# Design review: a nanobody against a bacterial DUF985 protein

## The starting interface

The target is a bacterial DUF985 domain-containing protein, possibly just one domain of it.

Target sequence: MMQDLIRQLDLRPHPEGGHYRETLRLPPGSDGRSRMTAILFLLGPGERSHWHRVDAAELWLWHAGAPLTLAIADEPPLRLGANVTAGERPQALVPADAWQAAWAEQGWALVSCVVAPGFDFAGFELAPPDWQPRG

Starting nanobody (VHH): QVQLVESGGGLVQAGGSLRLSCAASGFTNGILAMYWYRQAPGKEREWVAAINADTGSTRYADSVKGRFTISRDNAKNTVYLQMNSLKPEDTAVYYCNVLGLDEEGKYELYWGQGTQVTVSA

Computed backbone of the complex, before any changes:
Amino acid sequence: MMQDLIRQLDLRPHPEGGHYRETLRLPPGSDGRSRMTAILFLLGPGERSHWHRVDAAELWLWHAGAPLTLAIADEPPLRLGANVTAGERPQALVPADAWQAAWAEQGWALVSCVVAPGFDFAGFELAPPDWQPRG
Amino acid sequence: QVQLVESGGGLVQAGGSLRLSCAASGFTNGILAMYWYRQAPGKEREWVAAINADTGSTRYADSVKGRFTISRDNAKNTVYLQMNSLKPEDTAVYYCNVLGLDEEGKYELYWGQGTQVTVSA
Repeated sequence: MMQDLIRQLDLRPHPEGGHYRETLRLPPGSDGRSRMTAILFLLGPGERSHWHRVDAAELWLWHAGAPLTLAIADEPPLRLGANVTAGERPQALVPADAWQAAWAEQGWALVSCVVAPGFDFAGFELAPPDWQPRG
Repeated sequence: QVQLVESGGGLVQAGGSLRLSCAASGFTNGILAMYWYRQAPGKEREWVAAINADTGSTRYADSVKGRFTISRDNAKNTVYLQMNSLKPEDTAVYYCNVLGLDEEGKYELYWGQGTQVTVSA
């Protein structure tokens, strides 16, 4: 199932974990940085988006599959998904420079991640494998 | 095998300059980004600067903007940190960090051993 999704959506591995494809990159503004980027992002069962932070705000938008747990440091974890009446959110914003992680415990999850101003690996920080935020 | 070899650290008076180098070898499947971090005694390691290996775009911590410049020599797989107008607060061990692909195509973080920079008043 998941390998078929990776192939059909033309996804590739992401440094944080999971698989992705960039679907949007708006032209740069006056500062030379893209104004916005978007990716499709797929996490499989037992996969994690490891702790990372980005120098821009990142909006997660849930599309399909199982609920996705999104952790933002210093906050209680969020559940992304379709079941709003059970407290799942269809989308969530991670502020710039906030540590974040995600995992799909009940099955694969497909989301979009929108970053504004646009994503650049020069603004990406991946934590060491055993690192966790305090508190 | 991957190796990161840092050099260029040393003792310098405030207001002086140093240029750090990090020679990267063994990255057969490519490098995505290169970074400099530093760690002062008794403090957590902090990010200093980054360069995107494909586009050359750069980022800097606020504490070093305008004083430090990160650059890359693609032909030598070497990243540099030019540090000008050094302050005693810049005293730290400086680490090279590379986000690259292992032989299976999986992203990994690689760290150098660090080079000491000491800025005297």

All structures here are predictions, and each verdict on binding is computed from their interfaces rather than measured. Residues are numbered sequentially along each chain, not by an antibody scheme.

The nanobody sits mainly on the target's stretch from Asp120 to Leu126. In CDR1, Leu32 and Ala33 lie against target Phe121, while Tyr35 hydrogen-bonds to the backbone of target Phe121 and Phe124. In CDR2, Ala50 touches target Ala122, Asn52 and Ser57 hydrogen-bond to target Asp120, and Arg59 forms a salt bridge with target Asp55.

In CDR3, Leu99 meets target Pro15, Phe121 and Phe124, Tyr107 covers target Pro13 to Pro15, and Leu109 rests on target Leu126. Framework residues Tyr37 and Glu44 reach target Glu125 and Arg134, respectively.

Each step makes substitutions in the baseline, the best nanobody so far, and is compared with it.

## CDR2 and the flank of CDR3

Step 1 combines Asn52→Asp and Glu104→Asn and is predicted to bind better, so both enter the baseline. In CDR2, position 52 trades its hydrogen bond to target Asp120 for one to the backbone of target Phe121. It still lies against Asp120, and the new backbone bond may offset the closeness of like charges. Position 104 in CDR3 has no lasting contact either way, but this step cannot divide the credit.

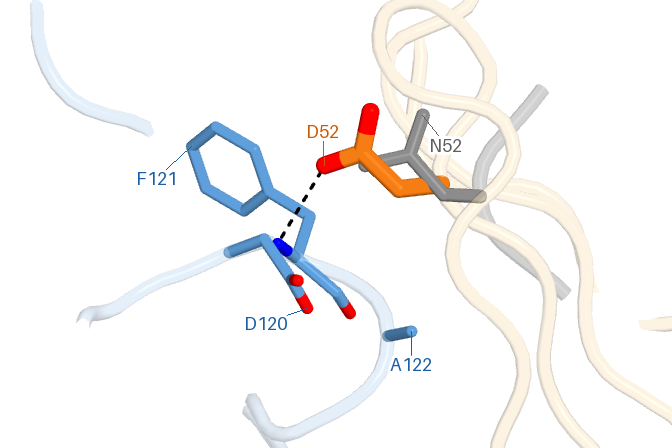
Asn52→Asp beside target Asp120, Phe121 and Ala122, with the old side chain gray, the new one orange and target residues blue. These views use one predicted model apiece and draw its polar contacts as dashes; the discussion ignores those that don't recur across predictions.

Step 2, Leu109→Tyr, is predicted to stabilize the complex and is carried forward. This CDR3 position keeps its packing on target Leu126 and adds a hydrogen bond to that residue's backbone. Having both apparently outweighs the loss of nanobody Tyr35's bond to target Phe124.

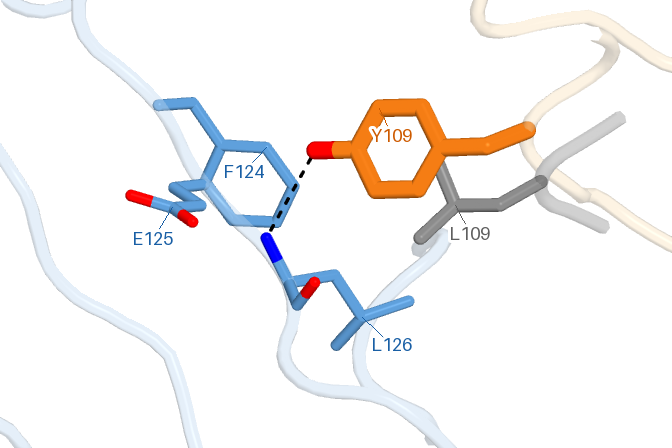
Leu109→Tyr with target Phe124, Glu125 and Leu126.

Step 3 tries Lys106→Arg, and predicted binding is about the same. Neither side chain holds a contact with the target from this part of CDR3, and the charge is conserved. The baseline keeps lysine.

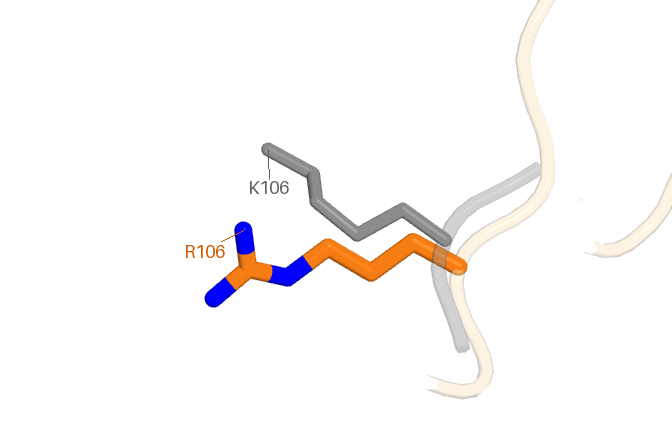
Lys106→Arg, with no target residue near enough to draw.

## CDR2 at the Asp120–Ala122 loop

Step 4 pairs Asp52→Gly with Tyr109→Asn and is predicted to bind worse. Glycine loses the bond to target Phe121 and only grazes the loop, while Asn109 keeps the backbone bond to target Leu126 without the packing. Nanobody Arg59 also loses a salt bridge that it makes to target Asp120 in the baseline. New hydrogen bonds from nanobody Tyr35 and Thr55 apparently do not compensate.

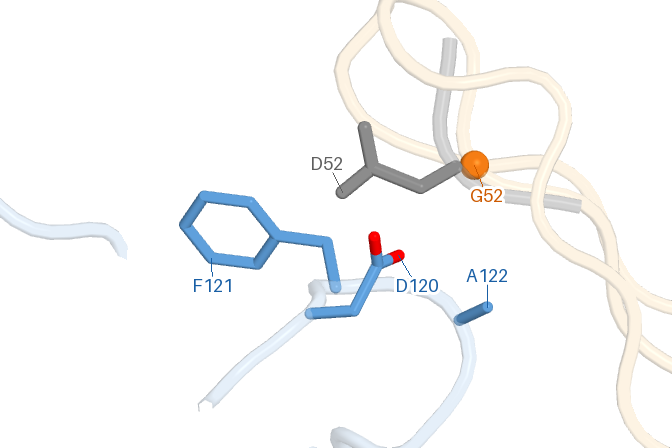
Asp52→Gly next to target Asp120, Phe121 and Ala122.

In step 5, Ala50→Val and Asp52→Leu together are predicted to destabilize the complex greatly. The model finds no reliable placement for the nanobody, so there are no new contacts to read. Added bulk against target Ala122 and the loss of a polar partner for the Phe121 backbone are both plausible causes.

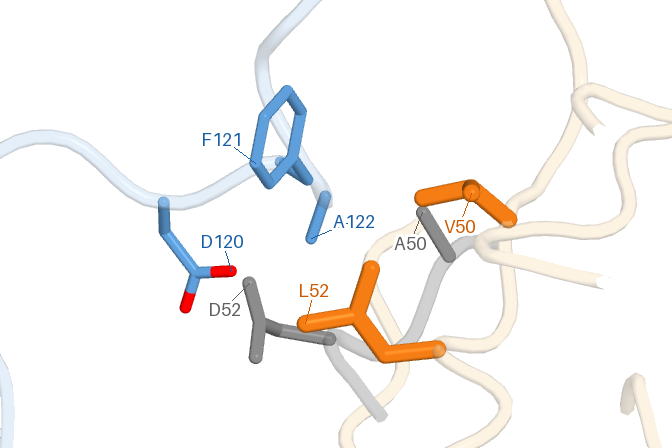
Ala50→Val and Asp52→Leu with target Asp120, Phe121 and Ala122.

Step 6, Asp52→Gln with Leu99→Ile, is predicted to bind far worse. Gln52 keeps the backbone bond to target Phe121 and leans on that residue, while nanobody Ala33 loses touch with it. Ile99 adds target Pro15 to the Phe124 contact that leucine has in the baseline, and nanobody Tyr35 and Tyr37 gain hydrogen bonds. These contacts do not explain so large a drop.

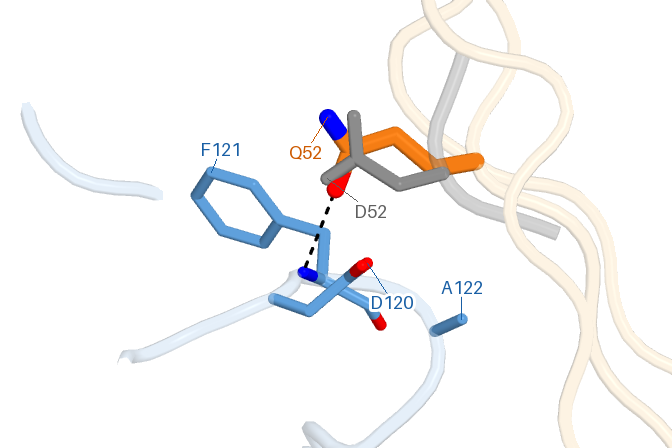
Asp52→Gln beside target Asp120, Phe121 and Ala122.

Step 7 makes the reversion Asp52→Asn alone, and the prediction is for far worse binding. Asparagine bonds to target Asp120 instead of the Phe121 backbone, and the nanobody shifts. Its Leu32, Arg59 and Leu99 come away from target Pro15, Arg33 and Phe124, respectively.

This isolates the value of Asp52. Its short carboxylate may set the position of the whole nanobody, since a backbone bond from the longer glutamine does not rescue the previous variant. None of these replacements for Asp52 is kept.

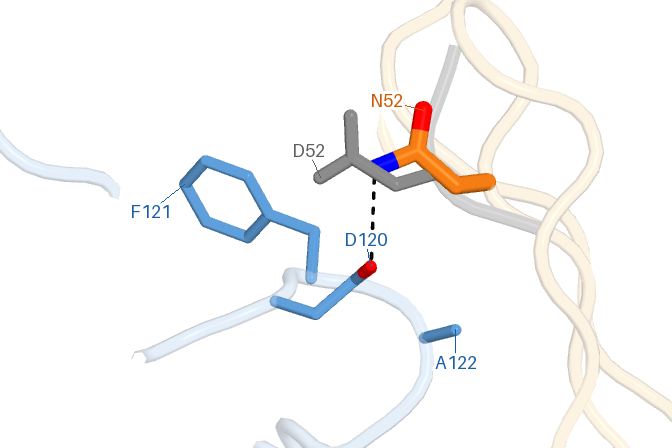
Asp52→Asn with target Asp120, Phe121 and Ala122.

## CDR1 and CDR3 around Phe121 and Phe124

Step 8, Leu32→Thr, is predicted to destabilize the complex. In the baseline, this CDR1 leucine spans target Pro15 and Phe121. The shorter, more polar threonine reaches only Phe121, which suggests that bridging the two rings matters.

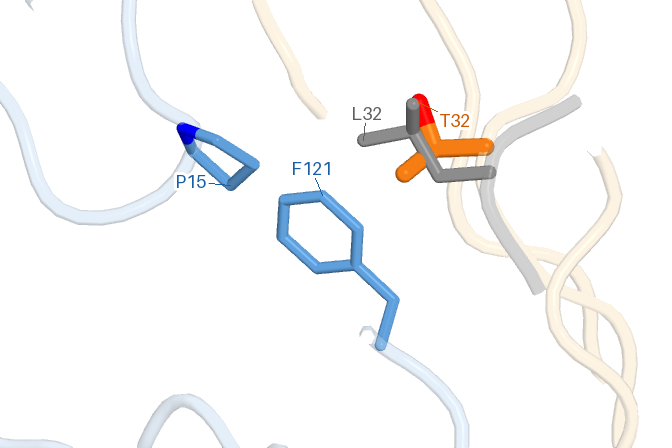
Leu32→Thr with target Pro15 and Phe121.

With Asn29→Phe and Tyr109→Pro, step 9 is predicted to bind worse. Position 29 in CDR1 stays out of steady contact, while proline gives up both the packing and the hydrogen bond at target Leu126. That loss is the likelier cause, though it is not isolated. Nanobody Tyr35 regains its bond to target Phe124, as it does in other losing variants, so that bond is a poor guide.

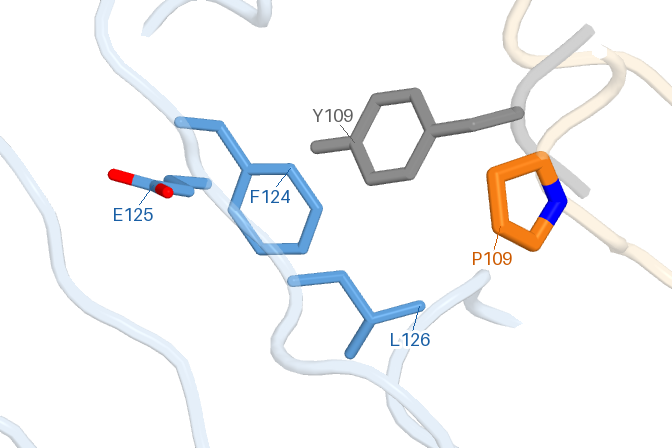
Tyr109→Pro beside target Phe124, Glu125 and Leu126.

Step 10 introduces Leu99→Pro and is predicted to destabilize the complex severely. Leucine rests on target Phe124, whereas the variant has no dependable docked position. Proline shortens the hydrophobic reach and removes a backbone NH, which may also distort the base of CDR3.

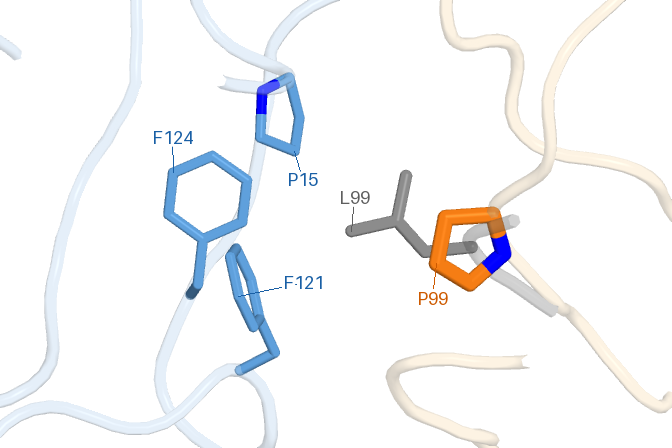
Leu99→Pro, laid onto the earlier design's pose, with target Pro15, Phe121 and Phe124.

For step 11, Tyr35→Phe, the predicted stability is essentially unchanged. Removing the hydroxyl removes the bond to the backbone of target Phe121, and the ring only brushes target Phe121, Ala122 and Phe124. That bond seems dispensable, although the baseline retains tyrosine.

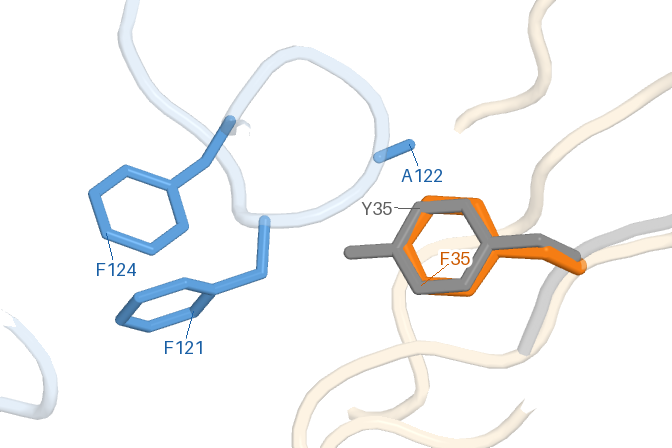
Tyr35→Phe with target Phe121, Ala122 and Phe124.

Step 12 combines Tyr35→Ser and Ser57→Asp and is predicted to bind far worse. Ser35 makes no lasting contact, and Asp57 replaces a hydrogen bond to target Asp120 with a like charge pressed against it. Since the Tyr35 hydroxyl is expendable, the cause may be the missing ring, another carboxylate near Asp120, or both.

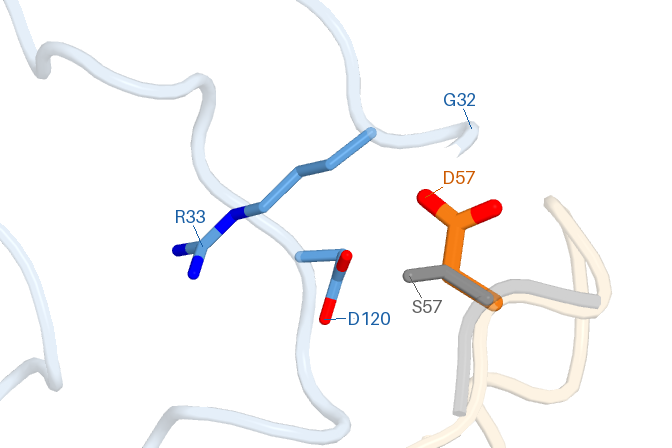
Ser57→Asp near target Gly32, Arg33 and Asp120.

## The charged edge of CDR2

Step 13, Arg59→Tyr, is predicted to bind far worse. In the baseline, arginine forms salt bridges with target Asp55 and Asp120 and lies along target Arg33 and Ala122. With neutral tyrosine, no trustworthy pose emerges. The positive charge probably anchors this acidic patch, despite the nearby target arginine.

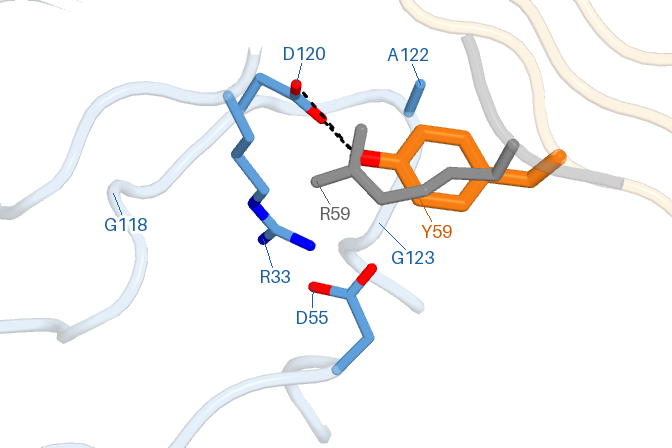
Arg59→Tyr among target Arg33, Asp55, Gly118, Asp120, Ala122 and Gly123.

Step 14 joins Arg59→Tyr to Tyr107→Leu and is likewise predicted to destabilize the complex greatly. Tyr107 covers target His14 and Pro15 in the baseline, but the variant cannot be placed with confidence. The change at 59 does this by itself, so little is learned about position 107. Both original residues stay.

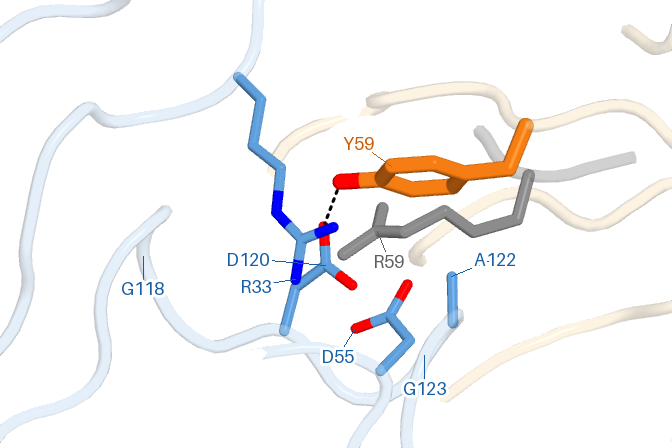
Arg59→Tyr with target Arg33, Asp55 and Asp120 and their neighbors.

## CDR1 and CDR3 around Pro15

Step 15, Leu32→Val with Tyr109→Thr, is predicted to bind worse. Like threonine at 32, valine holds target Phe121 but falls short of Pro15. Thr109 loses the backbone bond and scarcely meets target Leu126, and nanobody Asp52 no longer packs against target Asp120. Both shorter side chains may contribute.

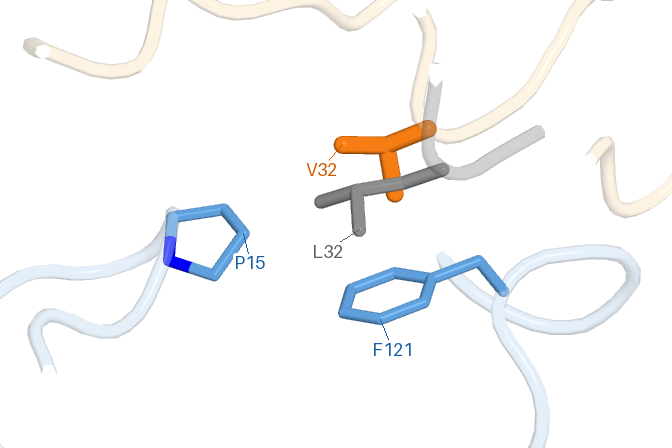
Leu32→Val with target Pro15 and Phe121.

Step 16 makes Ala33→Trp and Leu99→Met, and a large destabilization is predicted. The original residues sit on target Phe121 and Phe124, respectively, and the variant yields no credible pose. Tryptophan may overfill a space suited to a methyl group, but methionine could share the blame.

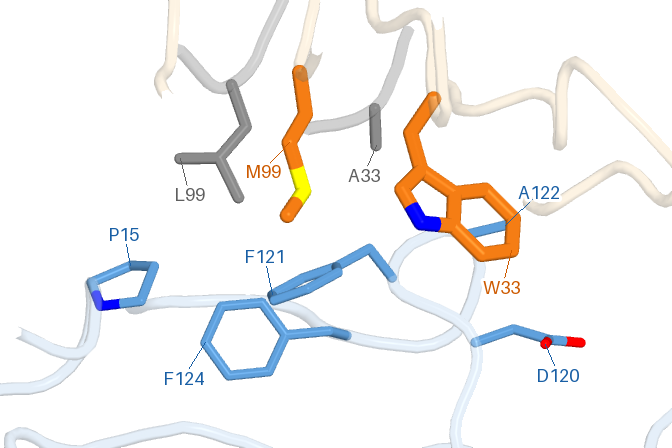
Ala33→Trp and Leu99→Met with target Pro15, Asp120, Phe121, Ala122 and Phe124.

Step 17 pairs Leu101→Gln with Tyr107→Gly and is predicted to bind better, so both join the baseline. Leu101 has no steady contact, whereas glutamine bonds to the backbone of target Pro13 and packs on Pro15. Gly107 gives up the ring's packing on target His14 and Pro15 but forms a backbone-to-backbone hydrogen bond with Pro15. Removing the ring may let CDR3 approach and make room for glutamine, though neither substitution is tested alone.

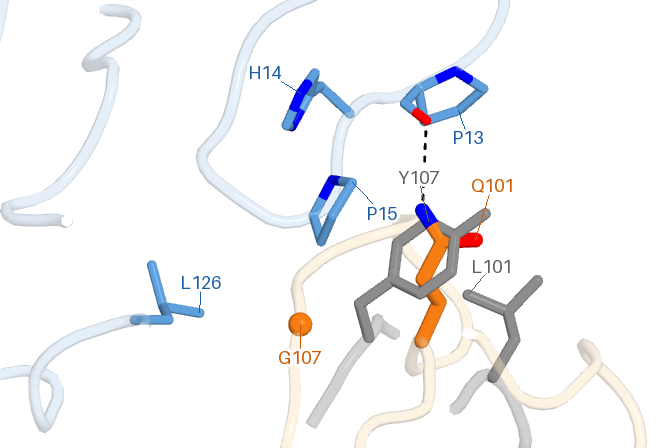
Leu101→Gln and Tyr107→Gly with target Pro13, His14, Pro15 and Leu126.

Step 18, Leu32→Phe with Ile51→Phe, is predicted to bind far worse and is not kept. Phe32 still spans target Pro15 and Phe121, and position 51 in CDR2 loses only a faint touch on target Ala122. However, nanobody Gln101 loses its hold on target Pro13 and Pro15. The larger ring at 32 may displace it, or Phe51 may disturb CDR2.

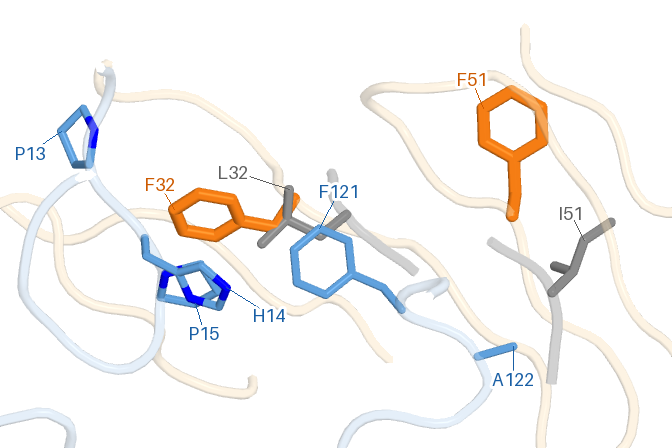
Leu32→Phe and Ile51→Phe with target Pro13, His14, Pro15, Phe121 and Ala122.

## The whole complex

The best design comes from step 17 and carries Asn52→Asp, Leu101→Gln, Glu104→Asn, Tyr107→Gly and Leu109→Tyr. It is predicted to bind far better than the start, with a confidently modelled interface.

Final nanobody: QVQLVESGGGLVQAGGSLRLSCAASGFTNGILAMYWYRQAPGKEREWVAAIDADTGSTRYADSVKGRFTISRDNAKNTVYLQMNSLKPEDTAVYYCNVLGQDENGKGEYYWGQGTQVTVSA

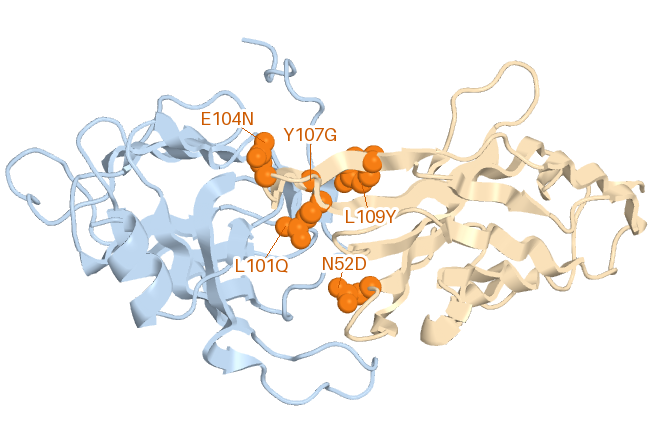
The final complex, with the target pale blue, the nanobody pale orange and side chains that differ from the start as orange spheres.

## What the target wants

At the target's acidic loop, the predictions favor nanobody Asp52 bonded to the Phe121 backbone and Arg59 bridging Asp55 and Asp120. Reversing the first or neutralizing the second with tyrosine is very costly. A neutral hydrogen-bonding residue at 57 and alanines at 33 and 50 are the safer choices, though these are only changed in pairs.

Over the target's hydrophobic rings, the predictions favor Leu32 spanning Pro15 and Phe121, Leu99 on Phe124, and an aromatic residue at 35, with or without a hydroxyl. In CDR3, they favor Tyr109 both packing and bonding at target Leu126, and Gln101 with Gly107 engaging the backbone at target Pro13 and Pro15.

They argue against shorter side chains at nanobody positions 32 and 109, proline at 99, and, less certainly, added bulk against target Phe121 and Ala122.